The target is a DUF7683 domain-containing protein from a Pyrinomonadaceae bacterium, possibly just one domain of it: MSNSQITETISATPGVALVERVMTVFDNETERLVTEYPLDSFDLKDFKHQFAVTDDDDPLMYNVYPVAPKDGGFVSKYLNGEVVFDFDKNAYFIECYDAG

The starting binder is an antibody Fv: VH: DVQLVESGGGLVQPGGSRKLSCAASGFDDGDDRMHWVRQAPEMGLEWVAYIRQLKGRIYYGDTVKGRFTISRDNPKNTLFLQMTSLRSEDTAMYYCARYDNENRRRGRIFEYWGQGTSVTVSS VL: NIMLTQSPSSLAVSAGERVTMSCKSTQSLFNNFYGRNSQAWYQQKPGQSPKLLIYWASTRYSGVPDRFTGSGSGTDFTLTINSVQPEDLAVYYCHQSFLGNTFGGGTKLEIK

Predicted complex (target, then binder):
């Protein structure tokens, strides 16, 4: 029941492509992807404000945006489960994938 | 070495069903994405679906949504495409293809392709 | 959806000639964080699977001869083959992965 509803609840605004919003985690030494976390409660307006994204540049926030230490508290509100940021070890990014 | 081998194609009637397989080997650790891409005769390439290994997230192209089901058997490292309600426009060569999840340096590109398996939907 | 339009649909040249082909996207493929375009070119020789040639719009994949050059940014991309060889007979596909996966209709290259 709950897991089968995830795709429907991630659905984008009408008139735009369905997308998955995630935070990716990369190891600073190897530069390889460690993991990624869905941003199931992603709010476009709040994320654009936090990351200073303008409508002229990226109206639907499809680009990649680094998560700085100052952004960690904000992003934590949208992560399932507990994620402990370790910016010395990892780099974190807000990314968007086509969901279908 | 990464190796992708598709099988399960053949002739099928409209409205029929068919299950394709892609045997994969040589994958790196981490979260990867396996894709189906198809090519109708004398036509271009069309992305069909993908599935992620670690979290099992699944996505479909608009033309196949509701009719095709992608799945994988992780112990066997095998990707499947279950096709139902087949139409003549589903006639195509079906390729298994893969991003390298460790390819942040290369982006999201189809680095590896299988040889394809042919599906013909004809009365 | 992001659509890609390739032109010309086909062309024929003599070996040794220079060839250019175009890909246009309905929206920008530029990633402002990476400073790169999520655009690639694939080569498909007769009877074969596609093979990656160019990624990030202009970076040659390993083993691709230097006669293949990708260029462009944003919505307009070009593949150039300097001094075409007989083995370059193929269809060339433009691909975007900025959002989802879209292929262009292809440009068929024939060698006279």
């Amino acid at each position: 029941m709950s897991n089968s509803q995830i795709t429907e609840t991630i659905s984008a605004t009408p008139g735009v492509a369905l997308v998955e919003r995630v935070m990716t985690v990369f190891d600073n030494e190897t530069e390889r992807l460690v993991t990624e976390y869905p941003l199931d409660s992603f709010d476009l307006k709040d994320f654009k404000h936090q990351f200073a994204v303008t409508d002229d540049d990226d109206p639907l926030m499809y680009n990649v945006y680094p998560v700085a230490p100052k952004d960690g508290g904000f992003v934590s509100k949208y992560l399932n489960g507990e994620v402990v940021f370790d910016f010395d070890k990892n780099a974190y990014f807000i990314e968007c994938y086509d969901a279908g | 070495d990464v190796q992708l081998v598709e099988s399960g194609g053949g002739l099928v009637q409209p409205g029929g069903s068919r299950k394709l397989s892609c045997a994969a080997s040589g994958f790196d650790d981490g979260d990867d994405r396996m894709h189906w891409v198809r090519q109708a005769p004398e036509m271009g390439l069309e992305w069909v679906a993908y599935i992620r290994q670690l979290k099992g997230r699944i996505y479909y192209g608009d033309t196949v949504k509701g009719r095709f089901t992608i799945s994988r058997d992780n112990p066997k490292n095998t990707l499947f495409l279950q096709m139902t309600s087949l139409r003549s426009e589903d006639t195509a060569m079906y390729y298994c293809a893969r991003y390298d999840n460790e390819n942040r340096r290369r982006g999201r590109i189809f680095e590896y392709w299988g040889q394809g398996t042919s599906v013909t939907v004809s009365s | 959806n992001i659509m890609l339009t390739q032109s010309p649909s086909s062309l024929a040249v003599s070996a040794g000639e220079r060839v250019t082909m175009s890909c246009k996207s309905t929206q920008s493929l530029f990633n402002n964080f990476y400073g790169r375009n999520s655009q690639a070119w694939y080569q498909q020789k007769p009877g074969q699977s596609p093979k990656l040639l160019i990624y990030w719009a202009s970076t040659r994949y390993s083993g691709v001869p230097d006669r293949f050059t990708g260029s462009g940014s944003g919505t307009d991309f070009t593949l150039t083959i300097n001094s075409v060889q007989p083995e370059d007979l193929a269809v060339y596909y433009c691909h975007q992965s900025f959002l989802g996966n879209t292929f262009g209709g292809g440009t068929k290259l024939e060698i006279k």

The site spans several strands and their neighboring loops, mixing acidic residues (E20, E36, E95) with aromatic ones (F26, Y62, F93, Y97). At the start, the heavy chain supplies the salt bridges: R33 and R52 to target E36, R57 to E20, R108 to E95, and E102 to R32. The light chain mostly provides packing, through N32, F33, F98 and L99.

Antibody residues are labeled heavy or light and numbered sequentially along each chain; unlabeled residues are the target's. Every structure here, and every gain, loss or tie, is computed rather than measured.

## Variant 1: CDR-H2 and the light loops

Heavy R52I + light N32T + light Y34H + light G100R is predicted to impair binding. The complex has no reliable pose, so only the old contacts offer clues. Heavy R52 forms a salt bridge with E36, which isoleucine cannot do, and light N32 sits against N63. Light Y34 and G100 only graze the target. The lost charge is a plausible cause, but any of the four could contribute.

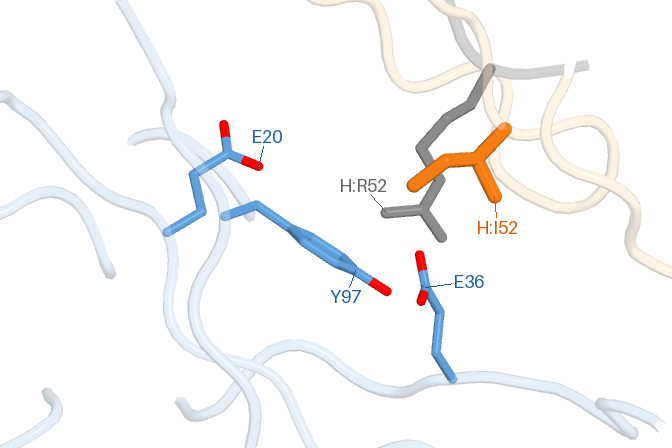
Heavy R52I near target E20, E36 and Y97, with the old side chain in gray, the new one in orange and target residues in blue. Dashes in these pictures mark polar contacts in a single prediction; the discussion ignores those that don't recur across predictions.

## Variant 2: heavy 101 and light 36

Heavy N101E + light R36K leaves predicted binding essentially unchanged. Heavy N101 only brushes L33, and the glutamate finds no lasting partner. Light 36 has none with either side chain, so little is at stake.

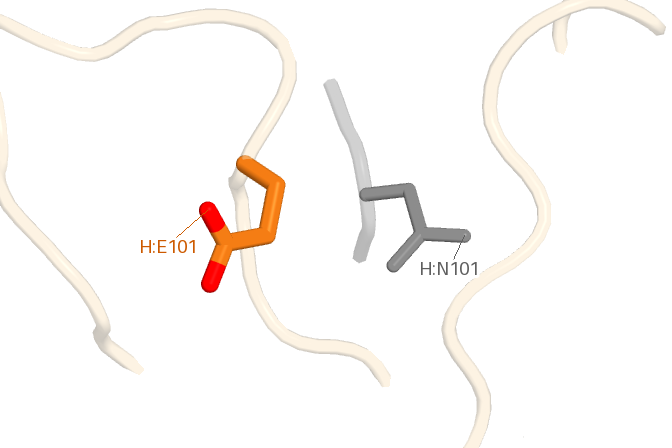
Heavy N101E, with no target residue close enough to draw.

## Variant 3: heavy 33 and light 101

With heavy R33L + light N101Y, predicted binding holds about level. Leucine gives up the arginine's salt bridge to E36 and its packing on Y97, while light 101 stays out of contact. As the pose shifts, heavy N101 settles against L33 and heavy R104 leaves F26. The bridge from heavy R33 looks dispensable, perhaps because heavy R52 also pairs with E36.

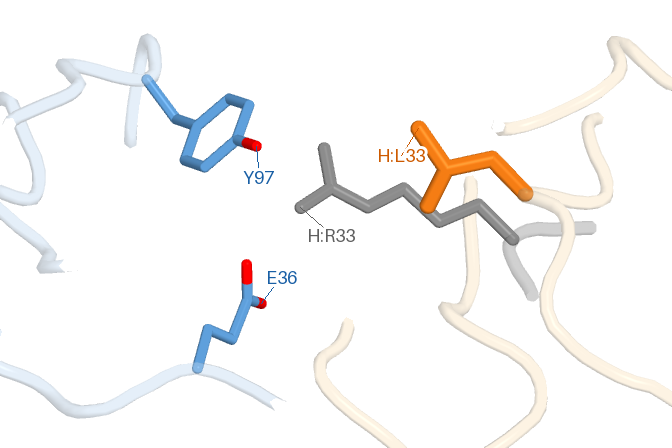
Heavy R33L beside target E36 and Y97.

## Variant 4: light 31 and 99

Light N31Q + light L99Y makes no clear difference to predicted binding. The longer glutamine reaches the backbone of V64 with a hydrogen bond. In CDR-L3, tyrosine keeps the leucine's packing on V19, Y62, Y97 and D98, trades C96 for A17, and hydrogen-bonds to the L18 backbone. The patch accepts a bigger side chain, but the added bonds bring no net gain. The starting Fv remains the working design.

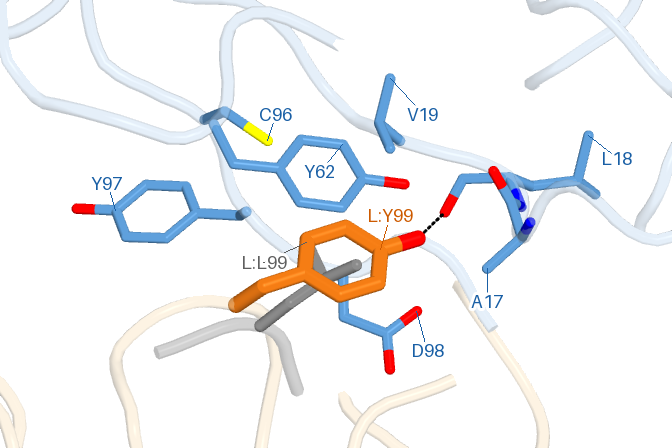
Light L99Y among target A17, L18, V19, Y62, C96, Y97 and D98.

## Variant 5: the CDR-H2 tip and light 33

Heavy Q53P + heavy L54V + heavy K55R + light F33Y is predicted to improve binding. Heavy V54 packs against T35, where leucine had no stable contact. Heavy R55 rests on P38 in place of the lysine's hydrogen bond to the E36 backbone, and light Y33 keeps P66 and F93 but leaves V64.

The pose shifts, pairing heavy D31 with R32 and bringing heavy R52 onto Y97. Heavy P53 stays off the target, though proline may stiffen the loop. No single mutation can take the credit, and all four enter the working design.

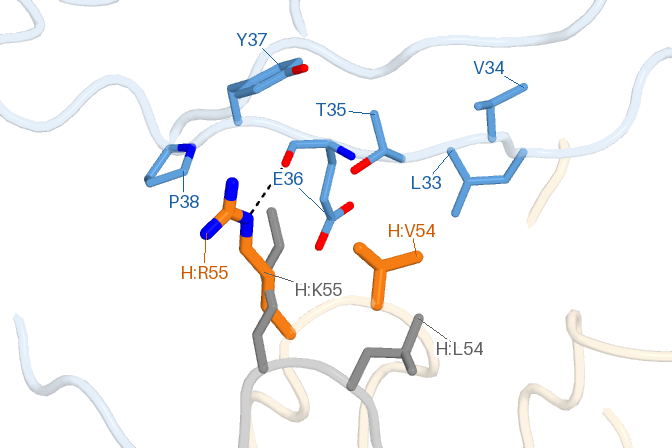
Heavy K55R and L54V along target L33, V34, T35, E36, Y37 and P38.

## Variant 6: heavy 31 and light 98

Heavy D31E + light F98L is predicted to impair binding severely, and no dependable pose emerges. Heavy D31 pairs with R32 in the working design, and glutamate keeps that charge but lengthens its reach. Light F98 lies against Y62 and N63, where leucine would offer less flat surface. Either mutation could be responsible.

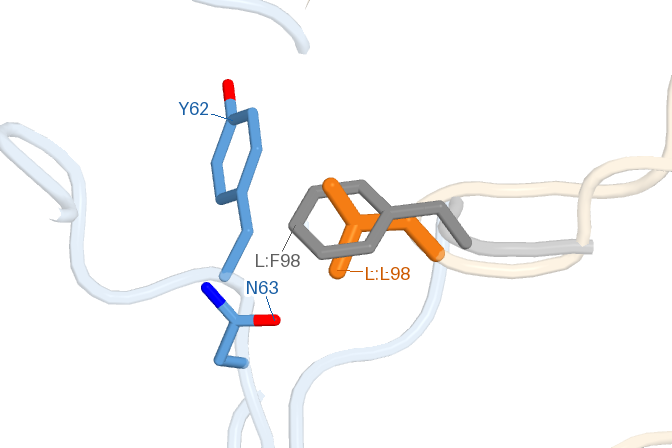
Light F98L next to target Y62 and N63.

## Variant 7: three arginines and light 34

Heavy R55N + heavy R98M + heavy R108G + light Y34F is a tie in predicted binding. Heavy N55 hydrogen-bonds to E36 instead of resting on P38, and light F34 moves from V64 to F93 in a shifted pose. Glycine at heavy 108 gives up a salt bridge to E95 and packing on Y97, while methionine at heavy 98 removes a positive charge close to R32. Gains and losses may cancel, and nothing is carried forward.

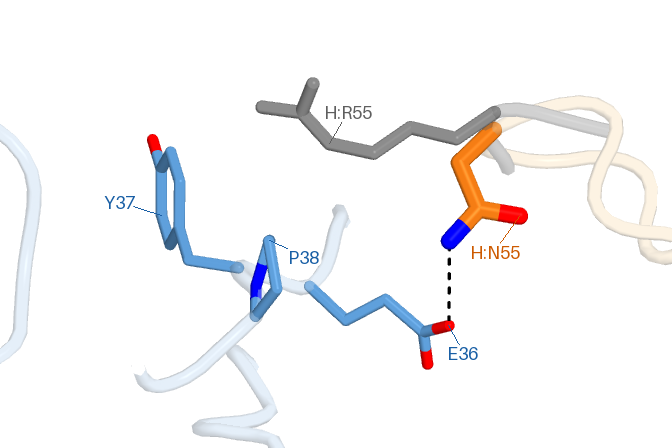
Heavy R55N beside target E36, Y37 and P38.

## Variant 8: heavy 57, 59, 104 and light 34

Heavy R57Y + heavy Y59R + heavy R104Y + light Y34E is predicted to impair binding. Heavy R57 had salt bridges to E8 and E20, and heavy Y59 a hydrogen bond to E20. With their side chains exchanged and the pose shifted, neither position holds the target, suggesting that placement matters as much as composition. Heavy Y104 keeps F26 but loses F93, and light E34 loses the packing on V64.

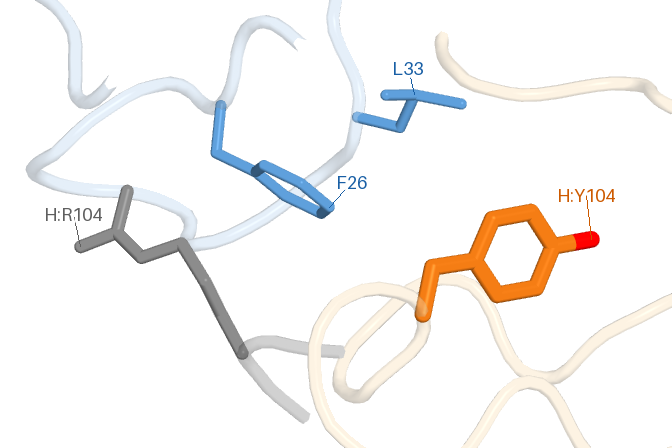
Heavy R104Y near target F26 and L33, with the old binder laid onto the new pose.

## Variant 9: heavy 52, 108 and light 34, 99

Predicted binding falls with heavy R52K + heavy R108P + light Y34R + light L99I. Lysine bridges both E20 and E36 but lacks the arginine's hydrogen bond to Y97. Heavy P108 lets go of E95 and Y97, light R34 of V64, and light I99 of V19. The pose also moves, separating heavy D31 from R32. These scattered losses appear to outweigh the new salt bridge.

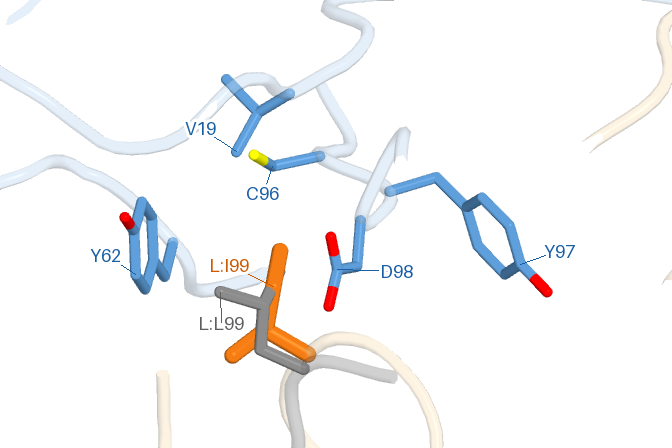
Light L99I among target V19, Y62, C96, Y97 and D98.

## Variant 10: heavy 103 and 105

Heavy N103T + heavy R105F is predicted to improve binding greatly. Heavy 103 moves from the fringe of V64 and E95 to that of F26, E31 and R32. Heavy F105 packs against E31, which the arginine only grazed.

In the shifted pose, heavy E102 makes a backbone-to-backbone hydrogen bond with L33, heavy R55 packs on E36, and heavy K65 bonds to the G100 backbone, though heavy R57 leaves P38. The gain may come from reseating CDR-H3 against the E31–L33 loop more than from either side chain's own contacts. Both mutations join the working design.

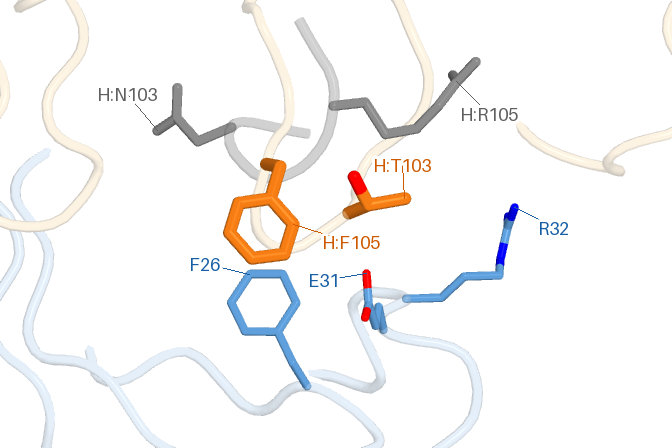
Heavy N103T and R105F by target F26, E31 and R32, with the old binder laid onto the new pose.

## Variant 11: heavy 29 and 104

Heavy D29Q + heavy R104F is predicted to impair binding sharply. Phenylalanine packs on F26, A91 and F93, a seemingly natural match, but the arginine's packing and backbone hydrogen bond with E31 disappear. So does the bond from heavy E102 to L33. Heavy Q29 loses a faint contact with R32, and heavy R98 ends up near that like charge. Aromatic packing does not seem to compensate for a looser hold on this loop.

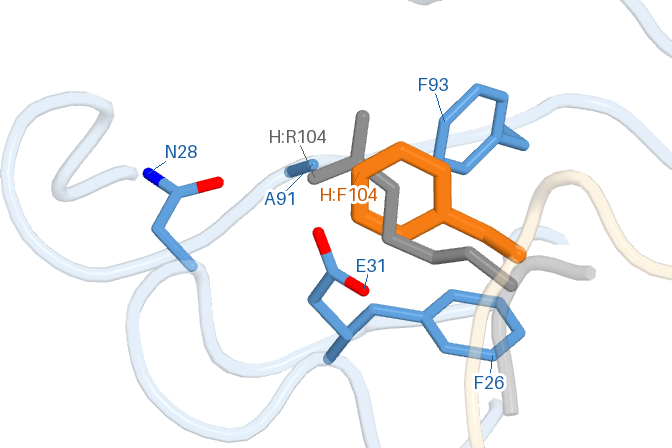
Heavy R104F among target F26, N28, E31, A91 and F93.

## Variant 12: light 32 and 99

Light N32I + light L99S brings a large drop in predicted binding and leaves the pose uncertain. Light N32 packs against N63, with a backbone hydrogen bond, while light L99 covers V19, Y62, C96, Y97 and D98. Serine is probably too small and polar for that patch, where tyrosine was tolerated, though the branched isoleucine at light 32 may also hurt.

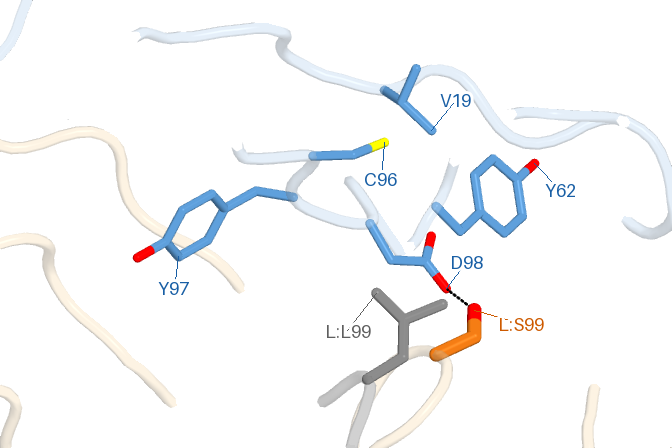
Light L99S with target V19, Y62, C96, Y97 and D98.

## Variant 13: heavy 55 and 57

Heavy R55A + heavy R57E is predicted to impair binding badly. In the working design, heavy R55 bridges E20 and E36, and heavy R57 bridges E20. Alanine loses contact, while glutamate places a negative charge beside both acids. Heavy R52 also slips off Y97. Since asparagine was tolerated at heavy 55 in an earlier design, repulsion at heavy 57 is the likelier problem, though the two are not tested apart.

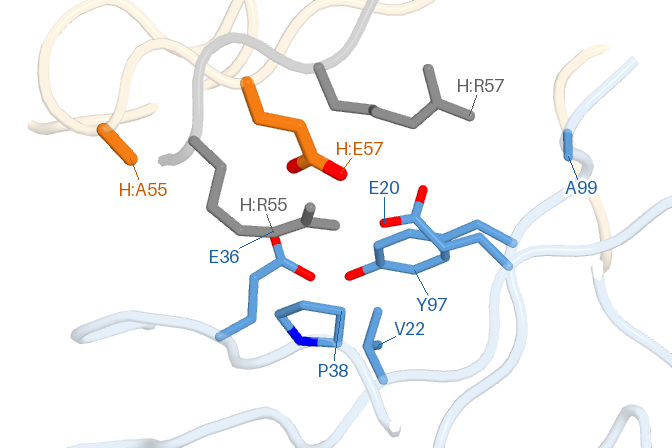
Heavy R57E and R55A facing target E20, V22, E36, P38, Y97 and A99.

## Variant 14: heavy 52 and light 33

For heavy R52K + light Y33D, predicted binding is much weaker. Lysine keeps the E36 salt bridge and packs on Y97, but again misses the hydrogen bond to it, and heavy R55 stops packing on E36. Light D33 still touches V64 and F93 but loses P66. Putting a carboxylate against this nonpolar patch is probably costly, as it would have to shed water without gaining a partner.

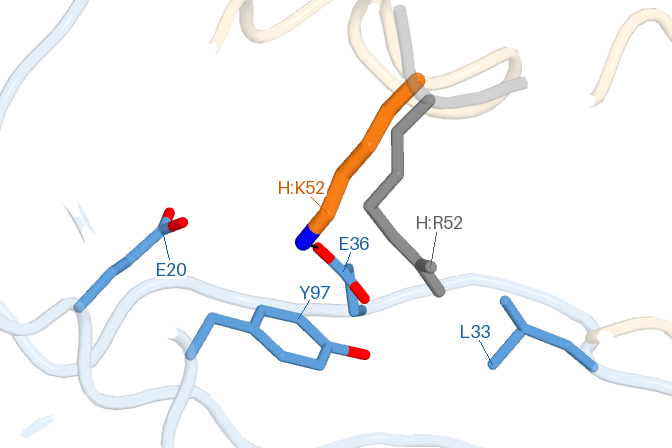
Heavy R52K among target E20, L33, E36 and Y97.

## Variant 15: heavy 31 and 105

Heavy D31W + heavy F105L is predicted to impair binding considerably. Neither new residue holds the target, whereas heavy D31 grazed R32 and heavy F105 packed on E31. Heavy D29 picks up a salt bridge to R32, but CDR-H3 loosens: heavy E102 stops packing on L33, heavy R104 loses its backbone bond to E31, and heavy R106 its bridge to E95. The phenylalanine may help position the whole loop, although the tryptophan could share the blame.

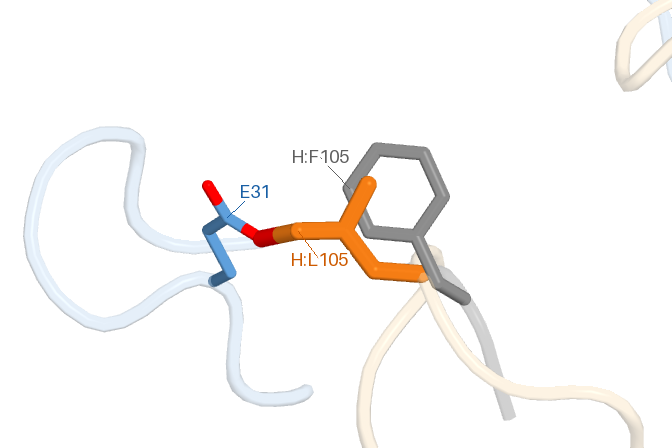
Heavy F105L beside target E31.

## Variant 16: heavy 103 and 106

Heavy T103L + heavy R106Y lowers predicted binding. Leucine gains packing on E31 and F93, and tyrosine rests on V64 in place of the arginine's salt bridge to E95. The pose shifts, pulling heavy E102 from L33 and heavy R104 from F26. The added hydrophobic contact seems a poor trade for the charge pair and the loop's previous fit.

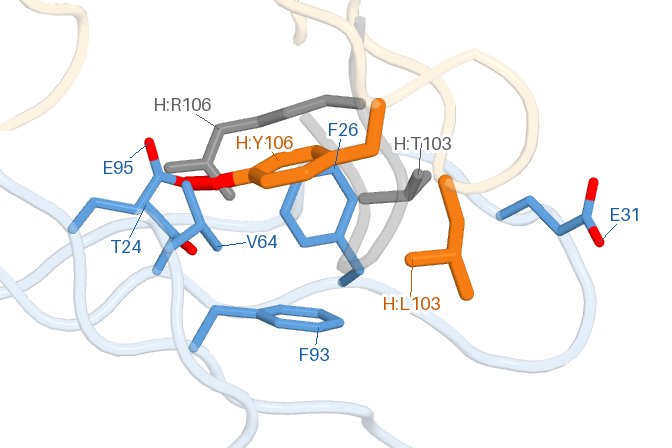
Heavy T103L and R106Y near target T24, F26, E31, V64, F93 and E95, with the old binder laid onto the new pose.

## Variant 17: heavy 101 and light 31

Heavy N101E + light N31E is predicted to improve binding. The mutated residues' contacts do not explain why: heavy 101 trades a faint touch on R32 for one on Y97, and light 31 still just brushes N63 and V64. Elsewhere, heavy V54 gains packing on V34, heavy Y59 on E20, and heavy K65 bonds to the A99 backbone, while heavy E102 stops packing on L33. Heavy N101E was part of a tie in variant 2, so either its new partner or the altered background may matter. Both mutations are kept.

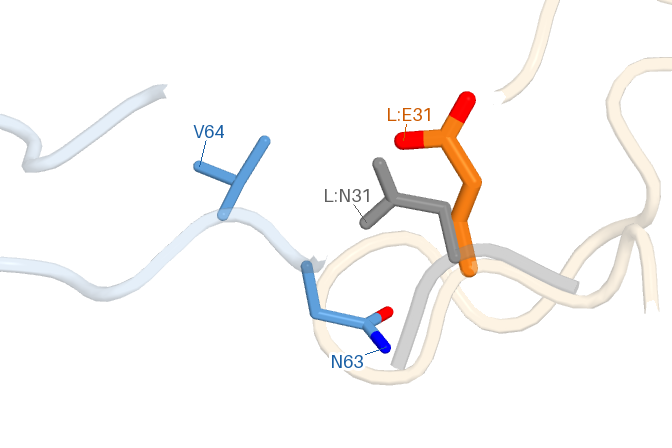
Light N31E beside target N63 and V64.

## The final design

Variant 17 is the best design overall, predicted to bind far better than the start and with a confidently modeled interface. It carries heavy Q53P + L54V + K55R + N101E + N103T + R105F and light N31E + F33Y.

Its sequences are: VH: DVQLVESGGGLVQPGGSRKLSCAASGFDDGDDRMHWVRQAPEMGLEWVAYIRPVRGRIYYGDTVKGRFTISRDNPKNTLFLQMTSLRSEDTAMYYCARYDEETRFRGRIFEYWGQGTSVTVSS VL: NIMLTQSPSSLAVSAGERVTMSCKSTQSLFENYYGRNSQAWYQQKPGQSPKLLIYWASTRYSGVPDRFTGSGSGTDFTLTINSVQPEDLAVYYCHQSFLGNTFGGGTKLEIK

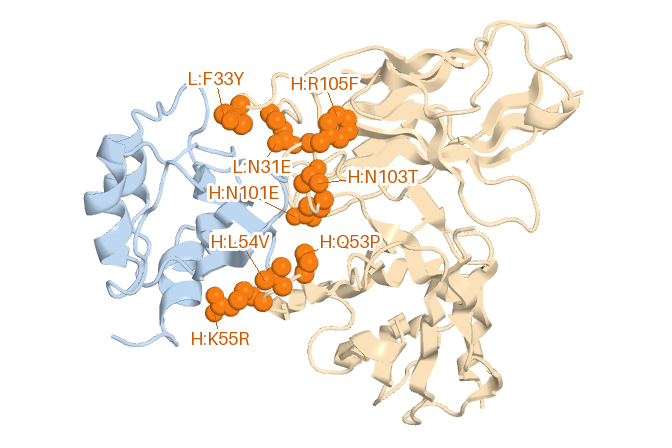
The whole final complex, with the target in pale blue, the binder in pale orange and side chains that differ from the start as orange spheres.

## What this target wants

The mutations always came in groups, so these preferences are inferences. At E20 and E36, the predictions favor a positive, hydrogen-bonding CDR-H2: arginine at heavy 52, which engages both E36 and Y97, and arginine at heavy 57 with tyrosine at heavy 59 facing E20. Valine at heavy 54 fits along L33–T35, and heavy 55 accepts arginine or asparagine.

In CDR-H3, they favor a close fit to the E31–L33 loop, with glutamate at heavy 102 pairing with R32, threonine at 103, arginine at 104 lying on F26 and F93, and phenylalanine at 105. Heavy R106 and R108 both bridge E95, though R108 was lost in one variant at no net cost.

On the light chain, they favor asparagine at 32 against N63, an aromatic at 33 over V64, P66 and F93, phenylalanine at 98 on Y62, and leucine or tyrosine at 99 on the patch around V19 and Y97.

The predictions argue against an acid at heavy 57 or light 33, lysine at heavy 52, serine at light 99, and larger hydrophobic or aromatic replacements at heavy 103 and 104 that gain or keep local packing while CDR-H3 loses its other holds.